Researcher: The target is an HTH LytTR-type domain-containing protein from Bacillota, possibly a single domain of it: MRVTVETIDRQQEEQVLIRCHEVTDTVREIRHFILSRQESLEGYEAGKQFQIPLPEIYYAEAVDNRLFIYTKEKVYEVKMKLYAFEEAYGSKQFFRCSRTAVVNLMRIDYLRPALNGRLCARLQNGEDIIISRKYVNSLREILKRREGSGNE

The starting design is a 70-residue minibinder: PPLTKEERIAKLKEELAKELAKAIKRAKKSTGPEAKLEEVILAFLDFYYENQDDIEKFQISFKDVKKALQ

Co-folded model of the target and the binder:
Amino acid sequence: MRVTVETIDRQQEEQVLIRCHEVTDTVREIRHFILSRQESLEGYEAGKQFQIPLPEIYYAEAVDNRLFIYTKEKVYEVKMKLYAFEEAYGSKQFFRCSRTAVVNLMRIDYLRPALNGRLCARLQNGEDIIISRKYVNSLREILKRREGSGNE
Amino acid sequence: PPLTKEERIAKLKEELAKELAKAIKRAKKSTGPEAKLEEVILAFLDFYYENQDDIEKFQISFKDVKKALQ
């Protein structure tokens, strides 16, 4: 199997393409290794299992004791609780923005003030999410701690 | 003489722009694009927290901040 590596512009999306005559055990092992190096989580849509890279997640929302993650065009169920999601991924630019939601900071297009000390976050897919006053202060405190740690 | 509401808002816009410019300059020294953006967002949040009643018409564009940080 020939292996080549090409550098691309930072604006282009990175990818791995495996061109093979058939999907052998060796090919499956290579694919598994690449996927295991990505930070991702397991989600379900219409009973099918998917591996969703963390950067593709815009936000997570708890509805009726079920957790859903929202990407650009699709919604997946994740078999974990919102608090566990927050604990696992809070260090990955996910932050709790309400009692029922966790948002990906890197997927916000802009922030604007809303009434009563809230913020409105417009996401890159055009959705709006409200950050309640309590969680605006929590976000501020989280970012202050990261600033102190990141500069050492 | 006391400022009108419109004059206070204009002054706050100017002050916010100055604070964000300072934060962008500091953030260019940070490691990693996520840390740089977070530093500028923190400056916005601090300004927002101190000026809530008068700042409701302001926003921060993450796209514009990322562009300024390049």

How does it sit?

Modeller: All structures and outcomes here are computational estimates, not measurements. The binder's second helix lies against a target helix, with L42 and L45 meeting target L143 and L139. Binder E38 and D46 form salt bridges with target R146 and R140. Further along, binder I60 and F62 make backbone hydrogen bonds with a target strand at L111 and D109.

Researcher: What does G32S+E39V do?

Modeller: It ranks higher and becomes the running best. Binder E39, on the second helix, sits near the similarly charged target E147. Valine keeps that contact without the charge, and binder R26 gains a salt bridge to E147. Loop position 32 has no stable contact either way, so relieved repulsion is the likely, though unisolated, cause.

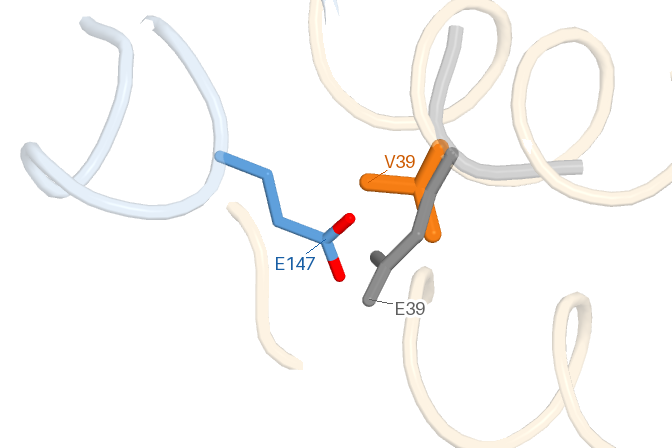
E39V beside target E147, with the old side chain gray, the new one orange and target residues blue. Each close-up shows one of several predicted models, with close polar atoms joined by dashes; the discussion ignores those that don't recur across predictions.

Researcher: And Y48V+Q59T+I60L on top of that?

Modeller: This comes out ahead in the prediction, and all three edits carry forward. Binder V48 keeps target P113 but gives up tyrosine's contacts with G117, R118 and L119. In the binder's loop, T59 keeps target Y110 but loses R112, while L60 preserves the backbone bond. Binder I41 now reaches target L143, and binder F44 reaches L111 and P113, so smaller side chains may let the helix settle closer.

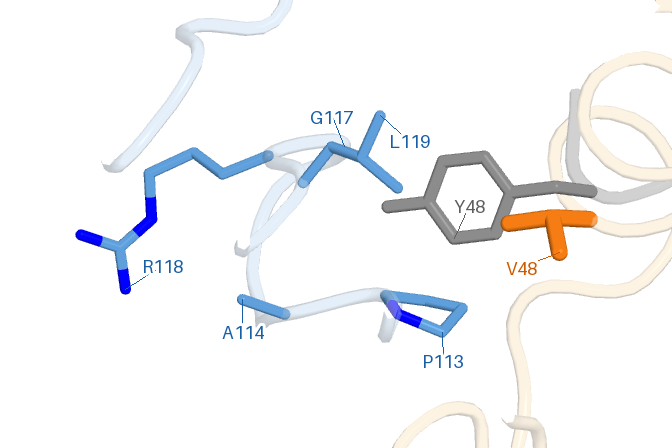
Y48V with target P113, G117, R118 and L119.

Researcher: What about K66N?

Modeller: It ranks about level, so the running best stands. Binder K66, on the third helix, only grazes target M106 and Q124, and asparagine makes no lasting contact, apparently losing little.

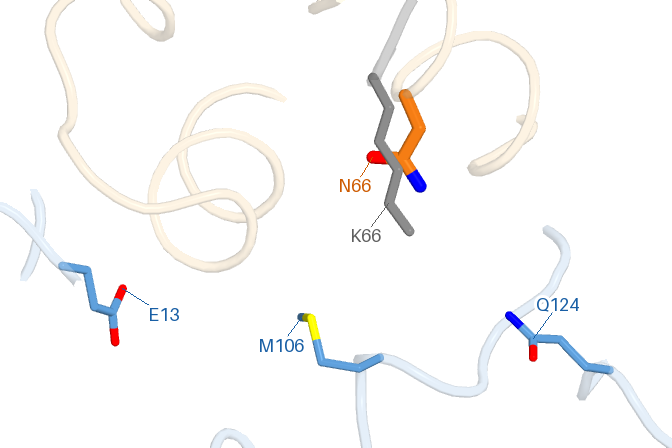
K66N with target M106 and Q124.

Researcher: S30R+T59I?

Modeller: That variant ranks far lower and has no reliable placement. Both are loop positions: binder S30 brushes target E152, and T59 rests on target Y110. Those contacts don't explain so large a drop.

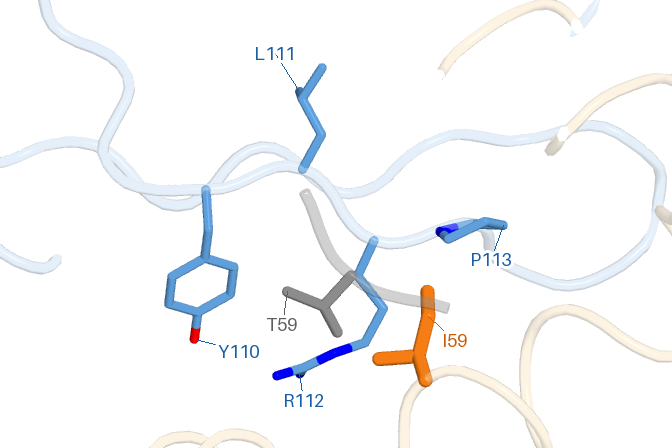
T59I laid onto the earlier pose, near target Y110 and R112.

Researcher: How does T31Q+E56Y+F62R fare?

Modeller: It is expected to be a weaker binder. Binder R62 gains a salt bridge with target D109, but the backbone bond and phenylalanine's packing against I108 and L111 disappear. In the binder's loops, Q31 loses a hydrogen bond to the backbone of target E152, and position 56 stays marginal. The new charge pair seemingly cannot repay those losses.

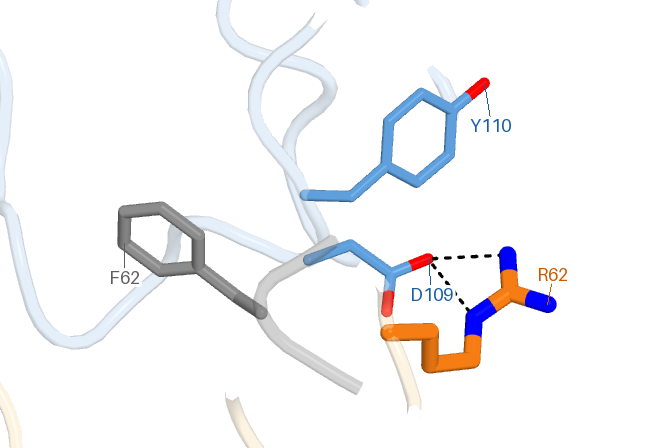
F62R near target D109 and Y110, with the old binder laid onto the new pose.

Researcher: And L45I+F58K?

Modeller: It comes out behind in the prediction. Binder I45 still meets target L119, L139 and R140, and loop position 58 still skims target L111, R112 and P113, so the contacts leave this unexplained. Isoleucine's lower helix preference, or lysine's charge near R112, could contribute.

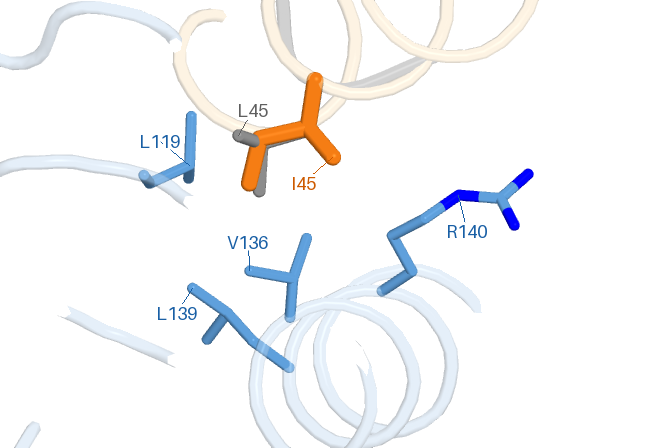
L45I among target L119, L139 and R140.

Researcher: What about L37E+F58K?

Modeller: This ranks far lower, with no dependable binding mode. Binder L37, on the second helix, normally lies against target M106. Since the previous variant shares F58K and falls less, a charge at this hydrophobic contact is the suspected extra cost.

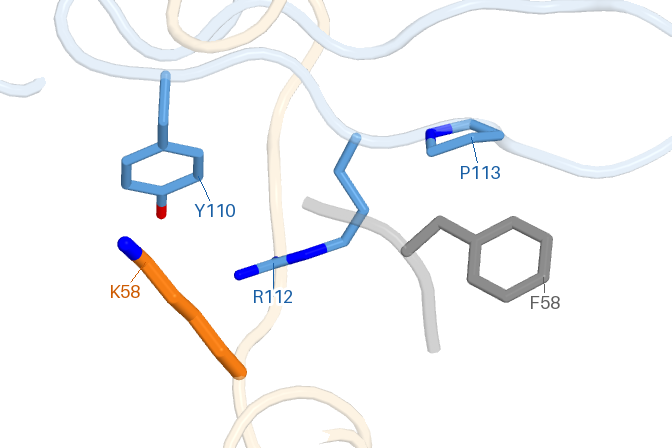
F58K laid onto the earlier pose, near target R112 and P113.

Researcher: And F58L alone?

Modeller: It comes out far ahead in the prediction and becomes the running best. Where phenylalanine only skims target L111, R112 and P113, leucine packs against P113. The smaller, flexible side chain probably fits the nonpolar proline ring better.

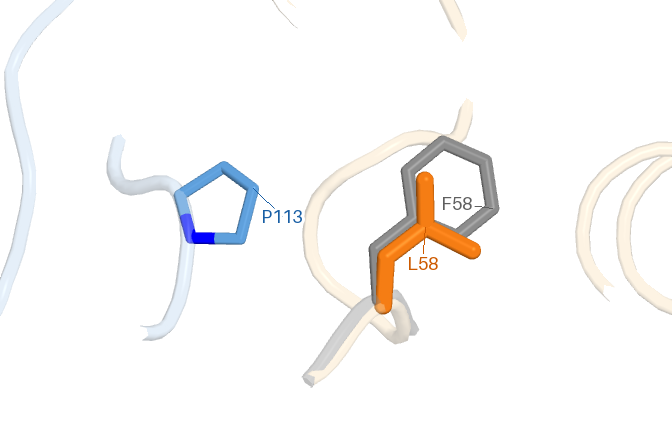
F58L beside target P113.

Researcher: What happens with L37A+L60S?

Modeller: A much weaker binder is expected, and its position is uncertain. The binder's leucines cover target M106 and L111. Shortening both plausibly strips away hydrophobic packing, even though serine could still make the backbone bond.

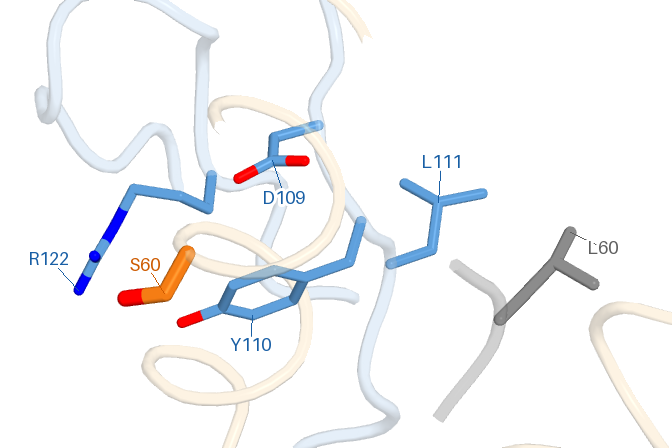
L60S laid onto the earlier pose, near target Y110 and L111.

Researcher: T31Y+E38R+I41V?

Modeller: It ranks lower. Binder R38 replaces the salt bridge to target R146 with neighbouring positive charges, a likely penalty. Binder V41 still meets target L143, and position 31 stays unengaged. Elsewhere, binder V39 loses target E147, and binder D46 loses its bridge to K144.

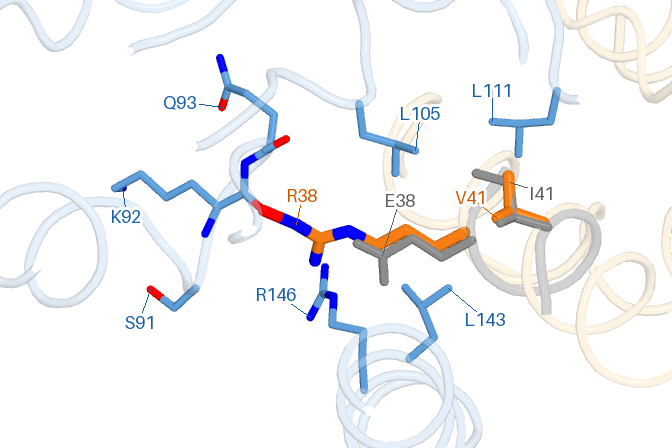
E38R+I41V with target K92, Q93, L143 and R146.

Researcher: How about E38D+D46S?

Modeller: That falls far behind in the prediction, without a trustworthy pose. Aspartate keeps the charge but may be too short for target Q93 and R146, while serine cannot replace binder D46's salt bridges to target R140 and K144. Either could be responsible.

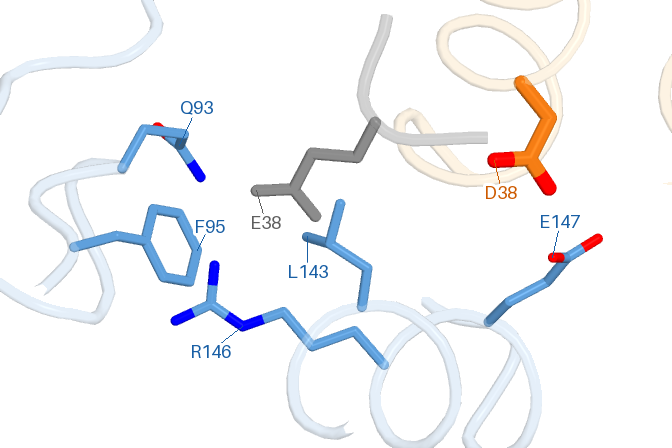
E38D laid onto the earlier pose, near target Q93 and R146.

Researcher: And D46Q+K63N?

Modeller: It also ranks far lower and cannot be placed reliably. Binder K63, on the third helix, only brushes target D109, so losing the negative charge facing target R140 and K144 seems the likelier cause.

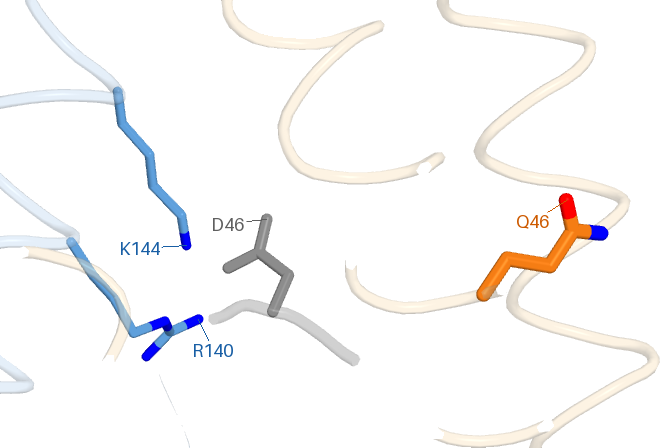
D46Q laid onto the earlier pose, near target R140 and K144.

Researcher: What does E38M+V39P give?

Modeller: A weaker binder is expected. Binder M38 lies against target L143 and R146 but loses the salt bridge and the hydrogen bond to Q93. Binder P39 hardly reaches target E147, and proline may also distort the helix.

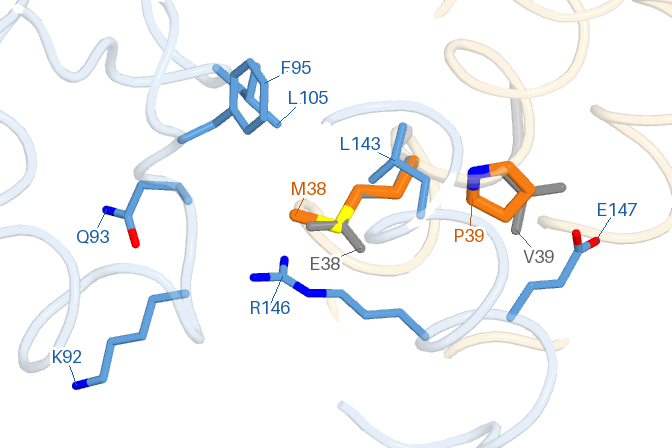
E38M+V39P with target Q93, L143, R146 and E147.

Researcher: Y49W?

Modeller: The prediction is essentially unchanged, so tyrosine stays. Binder Y49, late in the second helix, leans on target R140. Tryptophan also reaches target R133, V136 and N137, but the wider contact brings no evident benefit.

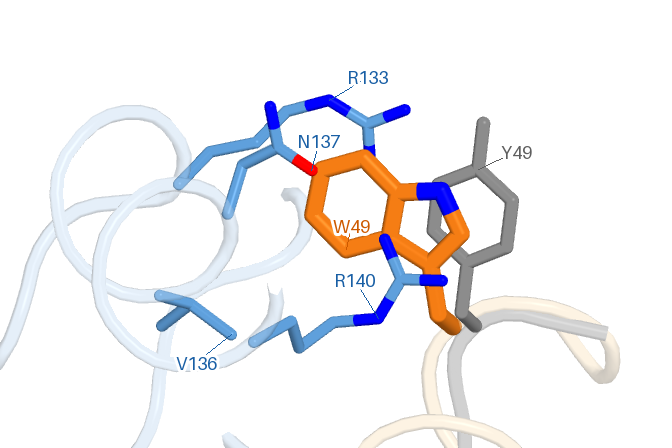
Y49W with target R133, V136, N137 and R140.

Researcher: What about T31K+S61R?

Modeller: This lands far behind in the prediction, with its placement unresolved. In the running best's loops, T31 has no regular partner and S61 just grazes target D109 and Y110, so the contacts offer no clear explanation.

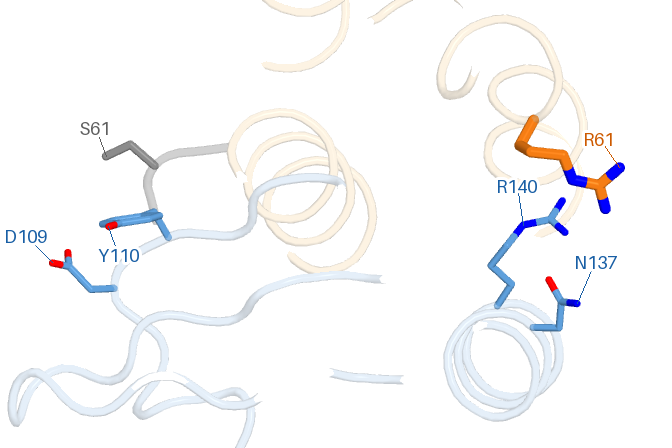
S61R laid onto the earlier pose, near target D109 and Y110.

Researcher: And Y49F+K66F?

Modeller: It ranks far lower, and no convincing pose emerges. The binder loses a hydroxyl near target R140 and gains a ring near M106 and Q124. Each position tolerates another substitution, so the cause is unclear.

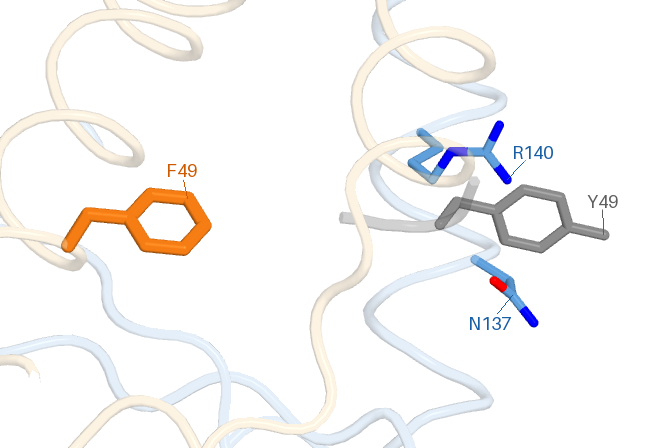
Y49F laid onto the earlier pose, near target N137 and R140.

Researcher: How does D46I+F62W do?

Modeller: It is expected to bind much more weakly, with no settled placement. Isoleucine cannot form salt bridges with target R140 and K144, and tryptophan may be too bulky where binder F62 fits against target I108 and L111.

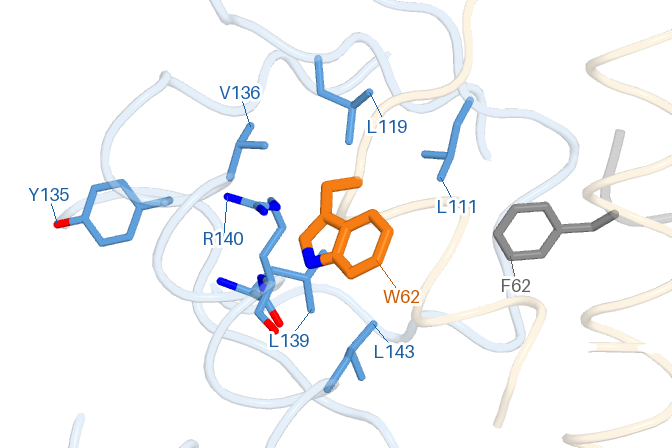
F62W laid onto the earlier pose, near target L111, L119 and L139.

Researcher: Y49E?

Modeller: It comes out about even in the prediction and isn't kept. Glutamate rests against target R140 as tyrosine does, without a salt bridge, suggesting that this contact needs no aromatic ring.

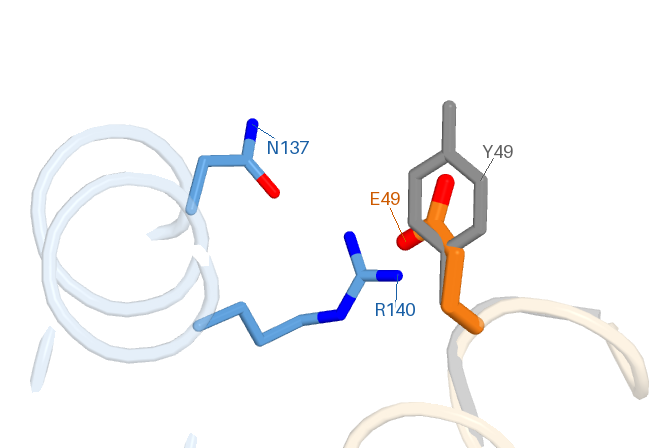
Y49E with target N137 and R140.

Researcher: And F44Y+D46W?

Modeller: That variant ranks far lower and lacks a reliable pose. Tyrosine adds a hydroxyl where binder F44 meets nonpolar target L111 and P113, while tryptophan removes the acid facing target R140 and K144. Every variant replacing binder D46 drops sharply, though always alongside another edit.

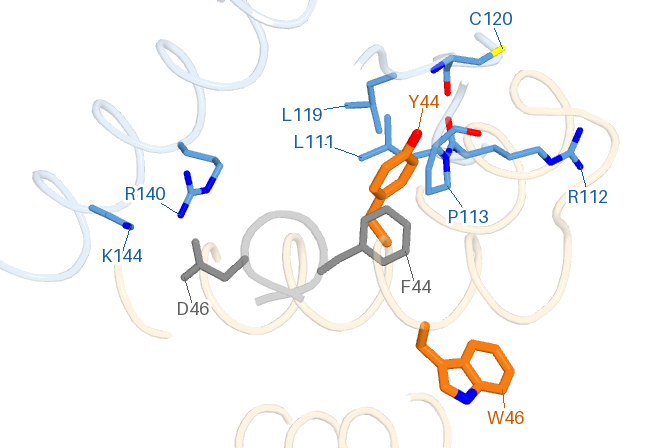
F44Y+D46W laid onto the earlier pose, near target L111, P113, R140 and K144.

Researcher: Which design is best overall?

Modeller: The one carrying G32S+E39V+Y48V+F58L+Q59T+I60L, which ranks far higher than the start and has a confidently predicted interface: PPLTKEERIAKLKEELAKELAKAIKRAKKSTSPEAKLEVVILAFLDFVYENQDDIEKLTLSFKDVKKALQ

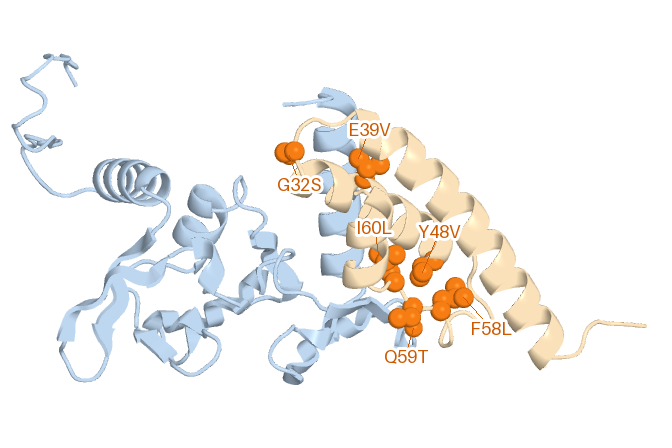
The final complex, with the target pale blue, the binder pale orange and side chains that differ from the start as orange spheres.

Researcher: So what does this target want from a binder?

Modeller: The predictions favor hydrophobic packing flanked by matched charges. On the binder's second helix, L37 covers target M106, I41 and L42 meet target L143, F44 meets target L111 and P113, and L45 meets target L119 and L139. Binder L60 and F62 hold the target strand through packing and backbone bonds. The clearest single preference is leucine over phenylalanine at binder position 58, against target P113.

The other preferences rest mostly on combined edits and are less certain. The predictions favor binder E38 facing target R146, D46 facing target R140 and K144, an uncharged residue at 39 beside target E147, and compact side chains at 48 and 59. Binder position 49 accepts tryptophan or glutamate without gain. They argue against pairing like charges, putting proline in the interface helix, replacing binder F62 with a charged or bulkier residue, and making the leucines at 37 and 60 small or polar.